Shaping a nanobody against a cyclophilin-like domain

The target, a cyclophilin TM1367-like domain-containing protein from Spirochaeta thermophila: MKVRLVIDEEVFEAELFDTPLGRAIAALLPVEGRGAFWGSEIYFPIALRRSLERPQELVQPGDLAYWPGGPSFCIFWGPTPISGPGEIRPASEVEVFGRITSDLAGFDRVKRPVVRVERVE

The starting nanobody, numbered sequentially rather than by an antibody scheme: QVQLVESGGGLVQAGDSLRLACAASGITFSRIIMGWFRQAPGKEREYIARISYGGSYAYYADSVKGRYTISRDNAKNTAYLQMNSLKPEDTANYYCAAKKVTHPYDDLEDFDYWGQGTQVTVSS

Here is the predicted structure of the unmutated complex.
Amino acid sequence: MKVRLVIDEEVFEAELFDTPLGRAIAALLPVEGRGAFWGSEIYFPIALRRSLERPQELVQPGDLAYWPGGPSFCIFWGPTPISGPGEIRPASEVEVFGRITSDLAGFDRVKRPVVRVERVE
Amino acid sequence: QVQLVESGGGLVQAGDSLRLACAASGITFSRIIMGWFRQAPGKEREYIARISYGGSYAYYADSVKGRYTISRDNAKNTAYLQMNSLKPEDTANYYCAAKKVTHPYDDLEDFDYWGQGTQVTVSS
């Protein structure tokens, strides 16, 4: 599923994967929230309670992931405060449900962690 | 026992550069966030820089952004602060600090371990 992320004044294109989690997230769209930065990550609250089916401790640039502890919608574009060399390490285990497909350079201009996620028709 | 020891402070002229080092012992260095603070006479301690475990993400206060660079060498258990284009208002006692993250999204300004400081004096 094609989606659009509006973060601060920047627009990103992304895809949600056709997985049980990806479909659960898609069913909630549009979502919006004010989150927080944690290194090169923004996370914001989302009204979804699910166990992780495919937990992972590392992600890739542009990954969209779910953290059940918030619960949170997590957006990664670079290292976090606990990332080791050459890795992106979430604050805790997550499940990736999508990926940004457009240029990540726009995150350099993001000042406020205000996020809206919507379907692209 | 965790120890942080700063070095490299001294008296320099305005416009000069200086490099501080912070040697750590008694802790797994690759698993701590390192930070730098400073305190000028009669002022509150100012948080100025922080670096991730692997050295790939850094934060800087606006007062030093563009002039200071934090780095680390995990093989030497040492963090560094490169200070360029120094000004008299940068005169302060400089402290390194370390944080071990134990909870998801821990407060990154609440440091657990502190050095004793090294004095930097910038004359005009």
């Amino acid at each position: 599923m094609k989606v659009r992320l509006v973060i601060d004044e920047e627009v990103f294109e992304a895809e949600l994967f056709d997985t049980p989690l990806g479909r659960a997230i898609a069913a909630l769209l549009p979502v919006e929230g004010r989150g927080a930065f944690w290194g090169s990550e923004i996370y914001f609250p989302i009204a979804l309670r699910r166990s992780l089916e495919r937990p992972q401790e590392l992600v890739q640039p542009g990954d969209l992931a779910y953290w059940p502890g918030g619960p949170s919608f997590c957006i990664f574009w670079g290292p976090t405060p606990i990332s080791g060399p050459g890795e992106i390490r979430p604050a805790s285990e997550v499940e990736v449900f999508g990926r940004i497909t457009s240029d990540l350079a726009g995150f350099d201009r993001v000042k406020r962690p205000v996020v809206r996620v919507e379907r692209v028709e | 026992q965790v120890q942080l020891v700063e070095s490299g402070g001294g008296l320099v002229q305005a416009g000069d550069s200086l490099r501080l080092a912070c040697a750590a012992s008694g802790i797994t260095f690759s698993r701590i966030i390192m930070g730098w603070f400073r305190q000028a006479p009669g002022k509150e301690r100012e948080y100025i820089a922080r670096i991730s475990y692997g050295g790939s993400y850094a934060y800087y206060a606006d007062s030093v952004k563009g002039r200071y660079t934090i780095s680390r060498d995990n093989a030497k258990n040492t963090a560094y602060l490169q200070m360029n284009s120094l000004k008299p208002e940068d005169t302060a006692n400089y402290y390194c600090a370390a944080k071990k993250v134990t909870h998801p999204y821990d407060d990154l300004e609440d440091f657990d371990y502190w050095g004793q400081g090294t004095q930097v004096t910038v004359s005009s």

The target's site combines strand residues, including Glu41, Tyr43 and Trp67, with loops carrying Trp38, Gly39, Pro79 to Pro85, Ala91 and Ser92. The nanobody's CDR1 and CDR2 meet the stretch around Pro81, while CDR3 reaches the aromatic residues. All structures and effects on binding here are computed, not measured. Every change is in the binder, and the starting design is the first running best.

Binder Ile33 rests on target Pro81, and binder Leu108 on Trp38 and Pro81. Is predicted binding tighter or looser after I33Q/L108D? Far looser, and the model cannot place the binder reliably. Polar groups probably suit these hydrophobic rings poorly, though either change could be responsible.

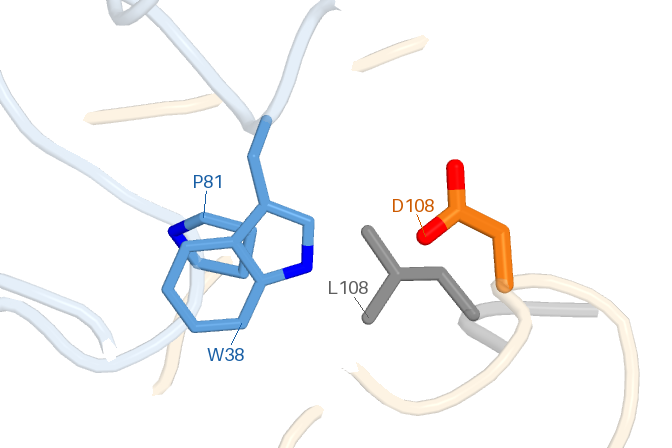
L108D overlaid on the earlier pose near Trp38 and Pro81, with the old side chain gray, the new one orange and target residues blue. Each close-up shows one of several predicted models, with close polar atoms joined by dashes; only those that persist from model to model count as bonds in the text.

Binder Tyr105 lies against target Trp38, Glu41, Tyr43, Trp67 and Ala91, and hydrogen-bonds to Glu41. Judge the Y105R variant: does predicted binding drop? Yes, steeply, and no dependable pose emerges. Arginine could in principle pair with Glu41, but it likely cannot replace a flat ring among these aromatics.

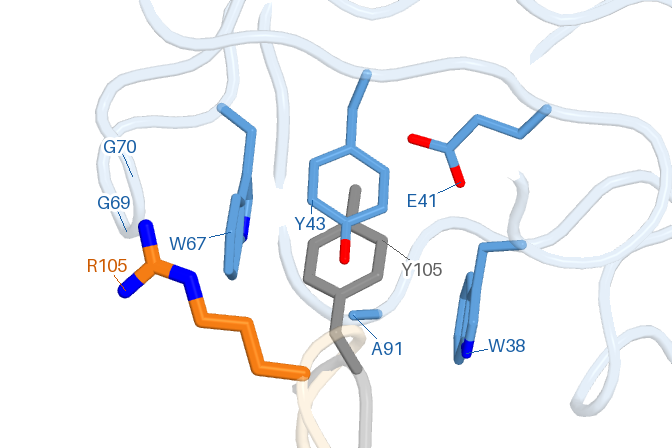
Y105R with target Trp38, Glu41, Tyr43 and Trp67.

Binder Ser52 touches target Pro81, and Tyr105 occupies that aromatic cluster. If you tried S52Y/Y105W, what would you expect for binding? A large predicted decline, with the complex left uncertain. Both side chains grow and may crowd the interface, and tryptophan also lacks tyrosine's hydroxyl.

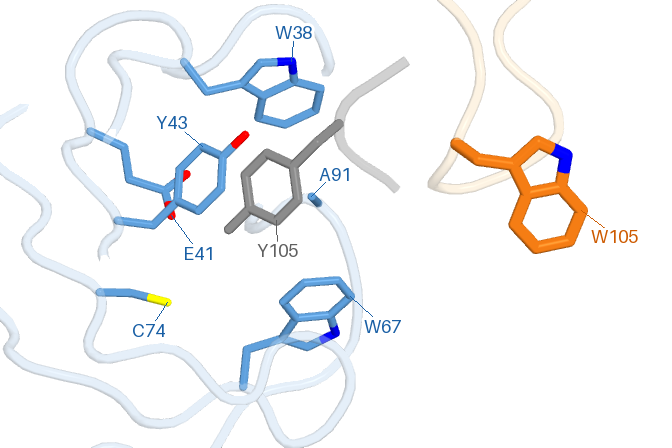
Y105W overlaid on the earlier pose among target Trp38, Glu41, Tyr43 and Trp67.

Binder Tyr53 touches target Ile82 and makes a backbone-to-backbone hydrogen bond with Pro81, while Tyr57 lies on Gly39 and Pro79. Is Y53I/Y57E predicted to bind more strongly or weakly than the running best? More strongly, and both changes carry forward. The new residues keep the same contacts, which leaves the gain unexplained, but neither position seems to need a ring.

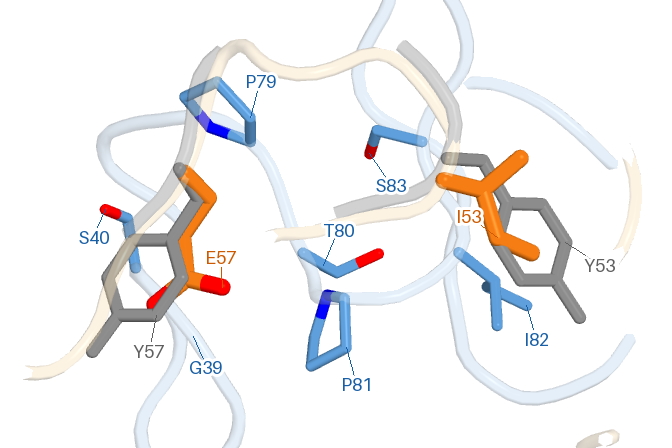
Y57E and Y53I with target Gly39, Pro79, Pro81 and Ile82.

Binder Gly54 shares a backbone hydrogen bond with target Ser83. How would you characterise the outcome of G54A? Predicted binding improves, and this becomes the running best. The hydrogen bond goes, but Ala54 settles against target Gly84 and Pro85, and binder Ile53 now reaches Ser83. The added methyl probably fills a small gap and may steady the loop.

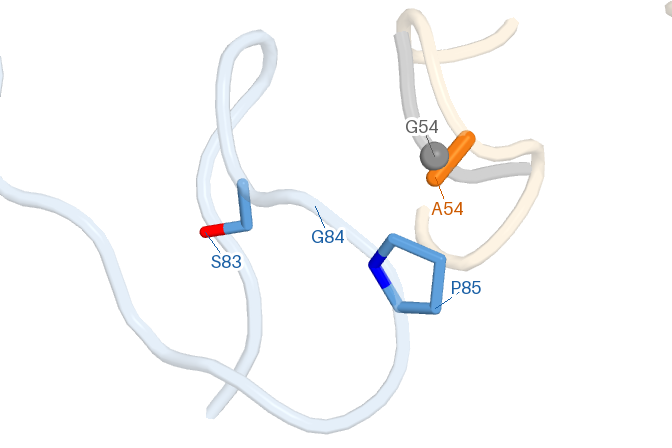
G54A beside target Ser83, Gly84 and Pro85.

Binder Ile32 has no consistent target contact, and Ser52 touches target Pro81. Tighter or looser after I32Y/S52N? Tighter, by prediction, so both are kept. Tyr32 also makes no lasting contact, while Asn52 stays on Pro81 and adds a hydrogen bond to the target backbone at Thr80. That bond is a plausible reason, but the two changes are not tested apart.

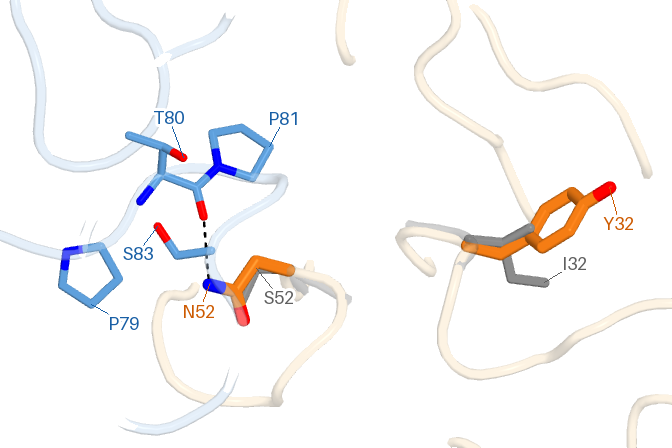
S52N and I32Y, shown with target Thr80 and Pro81.

Binder Ser56 sits against target Pro79. Does modelled binding drop with S56F? Yes, sharply. Phe56 contacts target Pro85 instead, suggesting that a large ring cannot fit beside Pro79 and gains too little from its new partner.

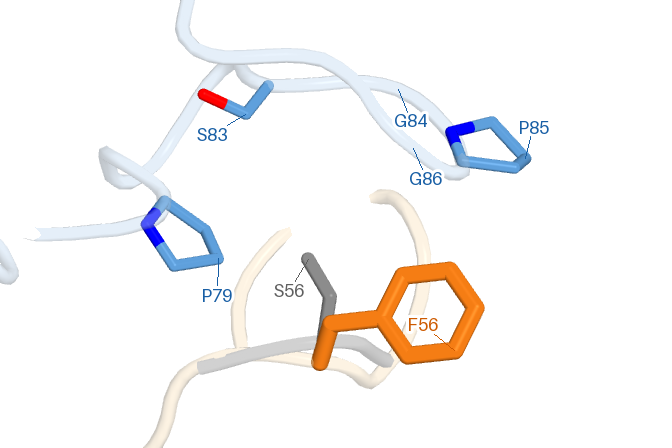
S56F with target Pro79 and Pro85.

Binder Asn52 bonds to target Thr80 and touches Pro81, and Tyr105 sits by Glu41 and the aromatics. What would you anticipate from N52D/Y105D? A severe decline in predicted binding, with no trustworthy placement. Aspartate at 105 removes the ring and could repel Glu41, while at 52 it lacks asparagine's hydrogen-bond donor. Either might be enough.

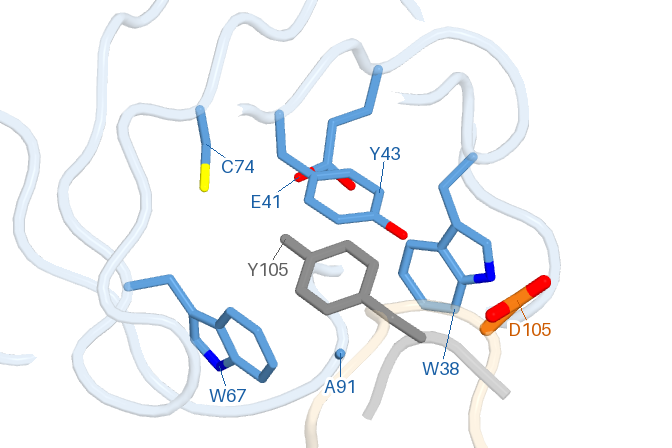
Y105D with target Trp38, Glu41, Tyr43 and Trp67.

Binder Ile53 has its backbone bond to target Pro81 and touches Ile82 and Ser83, while Asp106 makes a backbone hydrogen bond to Trp38. Is I53R/D106S a stronger or weaker binder than the running best? Weaker, the model predicts. Both backbone bonds survive, and Arg53 stays on Ile82 and bonds to its backbone, but loses Ser83. These contacts do not clearly explain the decline, which could come from either change.

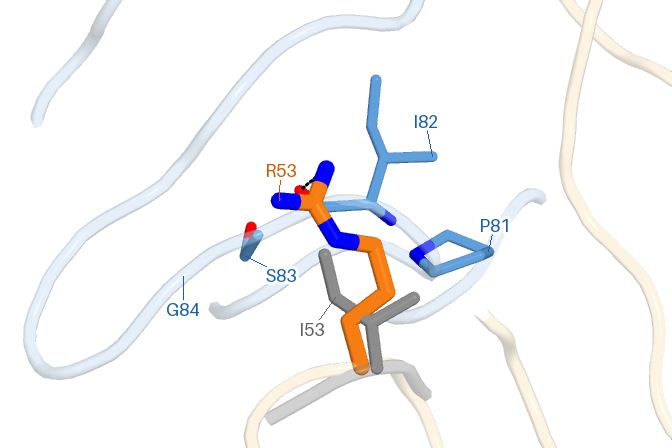
I53R near target Pro81, Ile82 and Ser83.

Binder Ser56 lies against target Pro79. How would you describe the effect of S56N? Predicted binding is about unchanged, so serine stays. Asn56 keeps the Pro79 contact, suggesting room for a modest polar side chain.

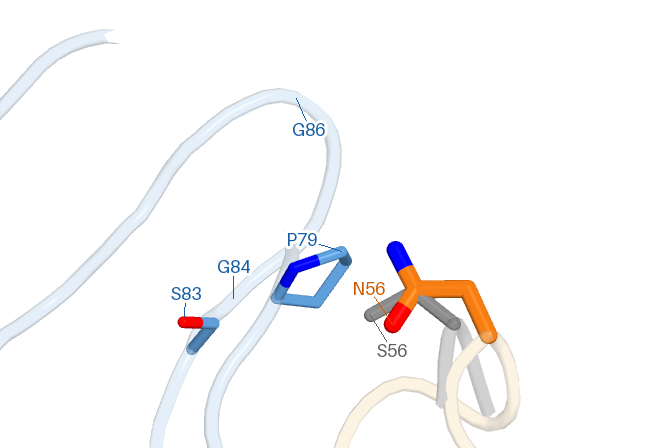
S56N with target Pro79, Ser83 and Gly84.

Binder Asp106 makes its backbone hydrogen bond to target Trp38. Is binding expected to be tighter or looser after D106E? Neither, really, and aspartate is retained. Glu106 keeps the charge but only grazes Trp38, so that bond seems to contribute little.

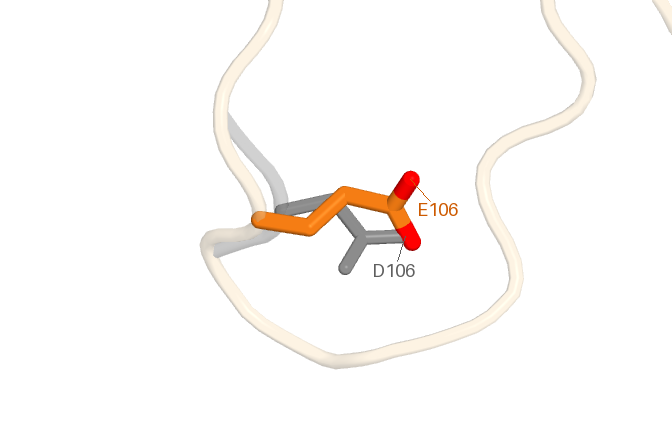
D106E, with no target residue near enough to be drawn.

Binder Ile33 rests on target Pro81, and Pro104 on Trp67, Ala91 and Ser92. Judge I33F/P104W: does predicted binding fall? Yes, a long way, and the binder's position becomes uncertain. Either large ring may overfill its space, and losing proline may also alter the shape of CDR3.

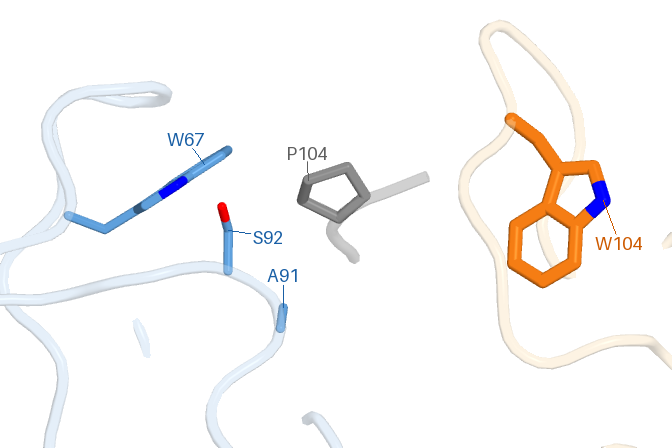
P104W overlaid on the earlier pose by target Trp67, Ala91 and Ser92.

Binder Ile53 bonds to the backbone of target Pro81 and touches Ile82 and Ser83. If you tried I53V, what would you expect? Essentially no change in predicted binding, so isoleucine remains. Val53 loses only Ser83, which suggests that the backbone bond and the Ile82 contact matter more.

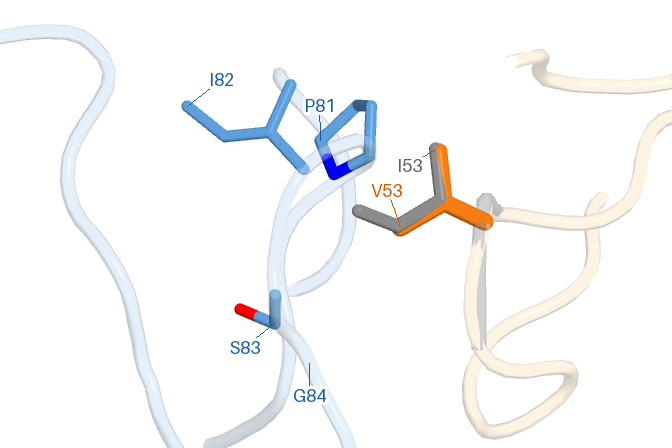
I53V near target Pro81, Ile82 and Ser83.

Binder Ser56 touches target Pro79, and Pro104 meets Trp67, Ala91 and Ser92. Is S56Y/P104A predicted to be stronger or weaker than the running best? Much weaker. Tyr56 moves to target Pro85, as phenylalanine did, and Ala104 keeps only Trp67. Binder Ile53, Ala54 and Val101 lose target Ser83, Pro85 and Trp38 respectively. New hydrogen bonds, from binder Asn52 to target Ser83 and binder His103 to target Ser92, do not compensate, nor does Tyr105 reaching target Cys74. The ring at 56 may explain the loss by itself, so alanine's share is unknown.

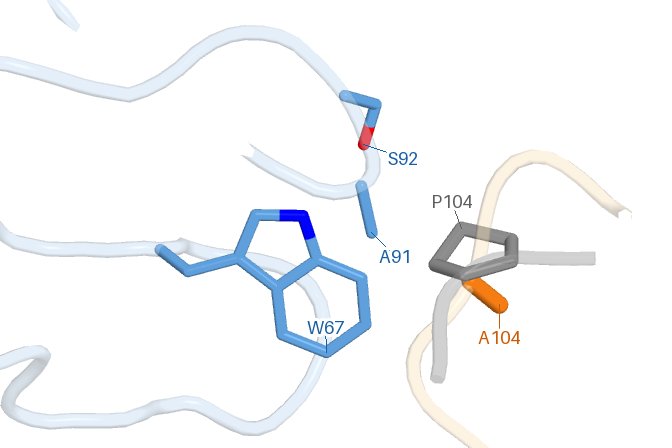
P104A with target Trp67, Ala91 and Ser92.

Binder Ile33 lies on target Pro81, and Glu57 on Gly39 and Pro79. How would you characterise I33W/E57Y? Predicted binding is badly impaired. Both new residues keep those contacts, but binder Pro104 loses target Ser92. Tryptophan's bulk may nudge the binder out of place, though the return to Tyr57 could also contribute.

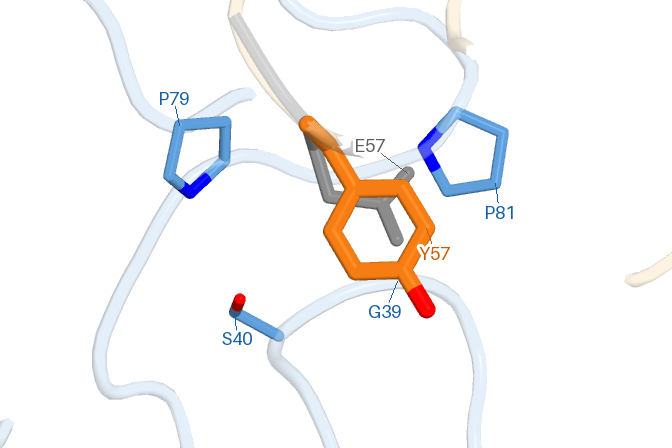
E57Y with target Gly39, Pro79 and Pro81.

With binder Ile33 on target Pro81 and Glu57 on Gly39 and Pro79, is predicted binding tighter or looser after I33S/E57S? Far looser, with no reliable bound arrangement. Two short polar side chains probably leave the target's prolines poorly covered, but their effects cannot be separated.

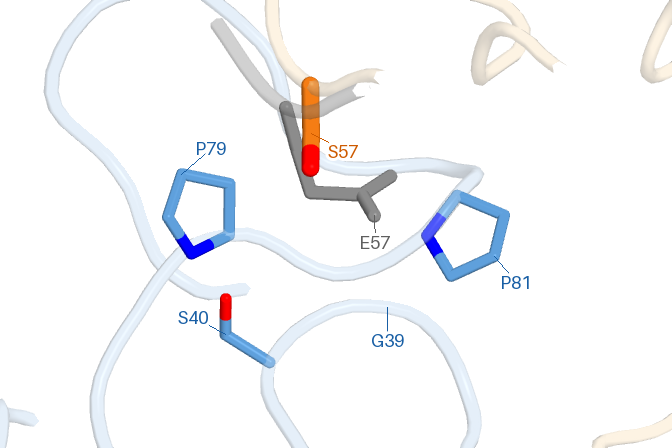
E57S with target Gly39, Pro79 and Pro81.

Binder Leu108 spans target Trp38 and Pro81. Does computed binding drop with L108N? Yes, heavily, and the model settles on no convincing pose. Asparagine is close to leucine in size, so the likely problem is a polar amide against two hydrophobic rings, consistent with the earlier aspartate variant.

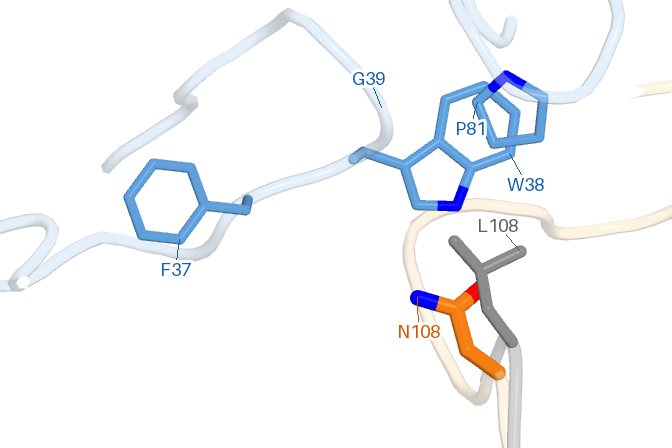
L108N overlaid on the earlier pose near target Trp38 and Pro81.

The best design overall carries I32Y/S52N/Y53I/G54A/Y57E. It is predicted to bind far better than the start, and its interface is modelled with confidence.

Its sequence: QVQLVESGGGLVQAGDSLRLACAASGITFSRYIMGWFRQAPGKEREYIARINIAGSEAYYADSVKGRYTISRDNAKNTAYLQMNSLKPEDTANYYCAAKKVTHPYDDLEDFDYWGQGTQVTVSS

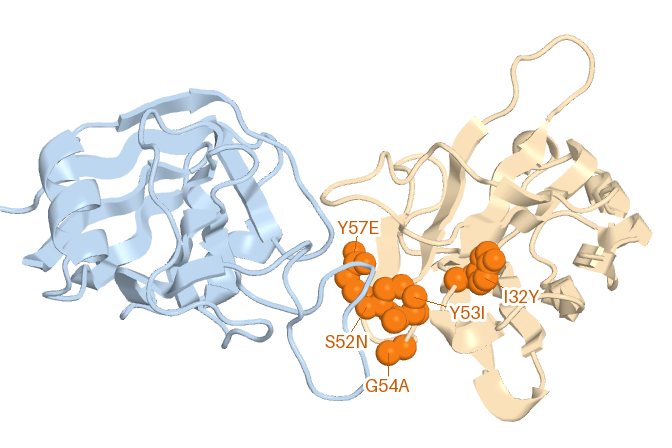
The whole final complex, with the target pale blue, the binder pale orange and side chains that differ from the start as orange spheres.

For this target, the predictions favor keeping binder Tyr105 in the aromatic cluster, bonded to target Glu41, and hydrophobic Leu108 across target Trp38 and Pro81. They also favor binder Ile33 on target Pro81 and binder Pro104 by target Trp67, although those two are only ever replaced alongside other changes.

Along the target's Pro79 to Pro85 loop, the predictions favor compact binder side chains: asparagine at 52 to bond with the backbone, isoleucine or valine at 53, alanine at 54, and serine or asparagine at 56. Tyr32 and Glu57 belong to improving pairs, with their own contributions unresolved, and 106 accepts either acidic residue. The things to avoid are charge in place of Tyr105, polar groups at 108, large rings at 56 and, less certainly, extra bulk at 33, 52, 104 or 105.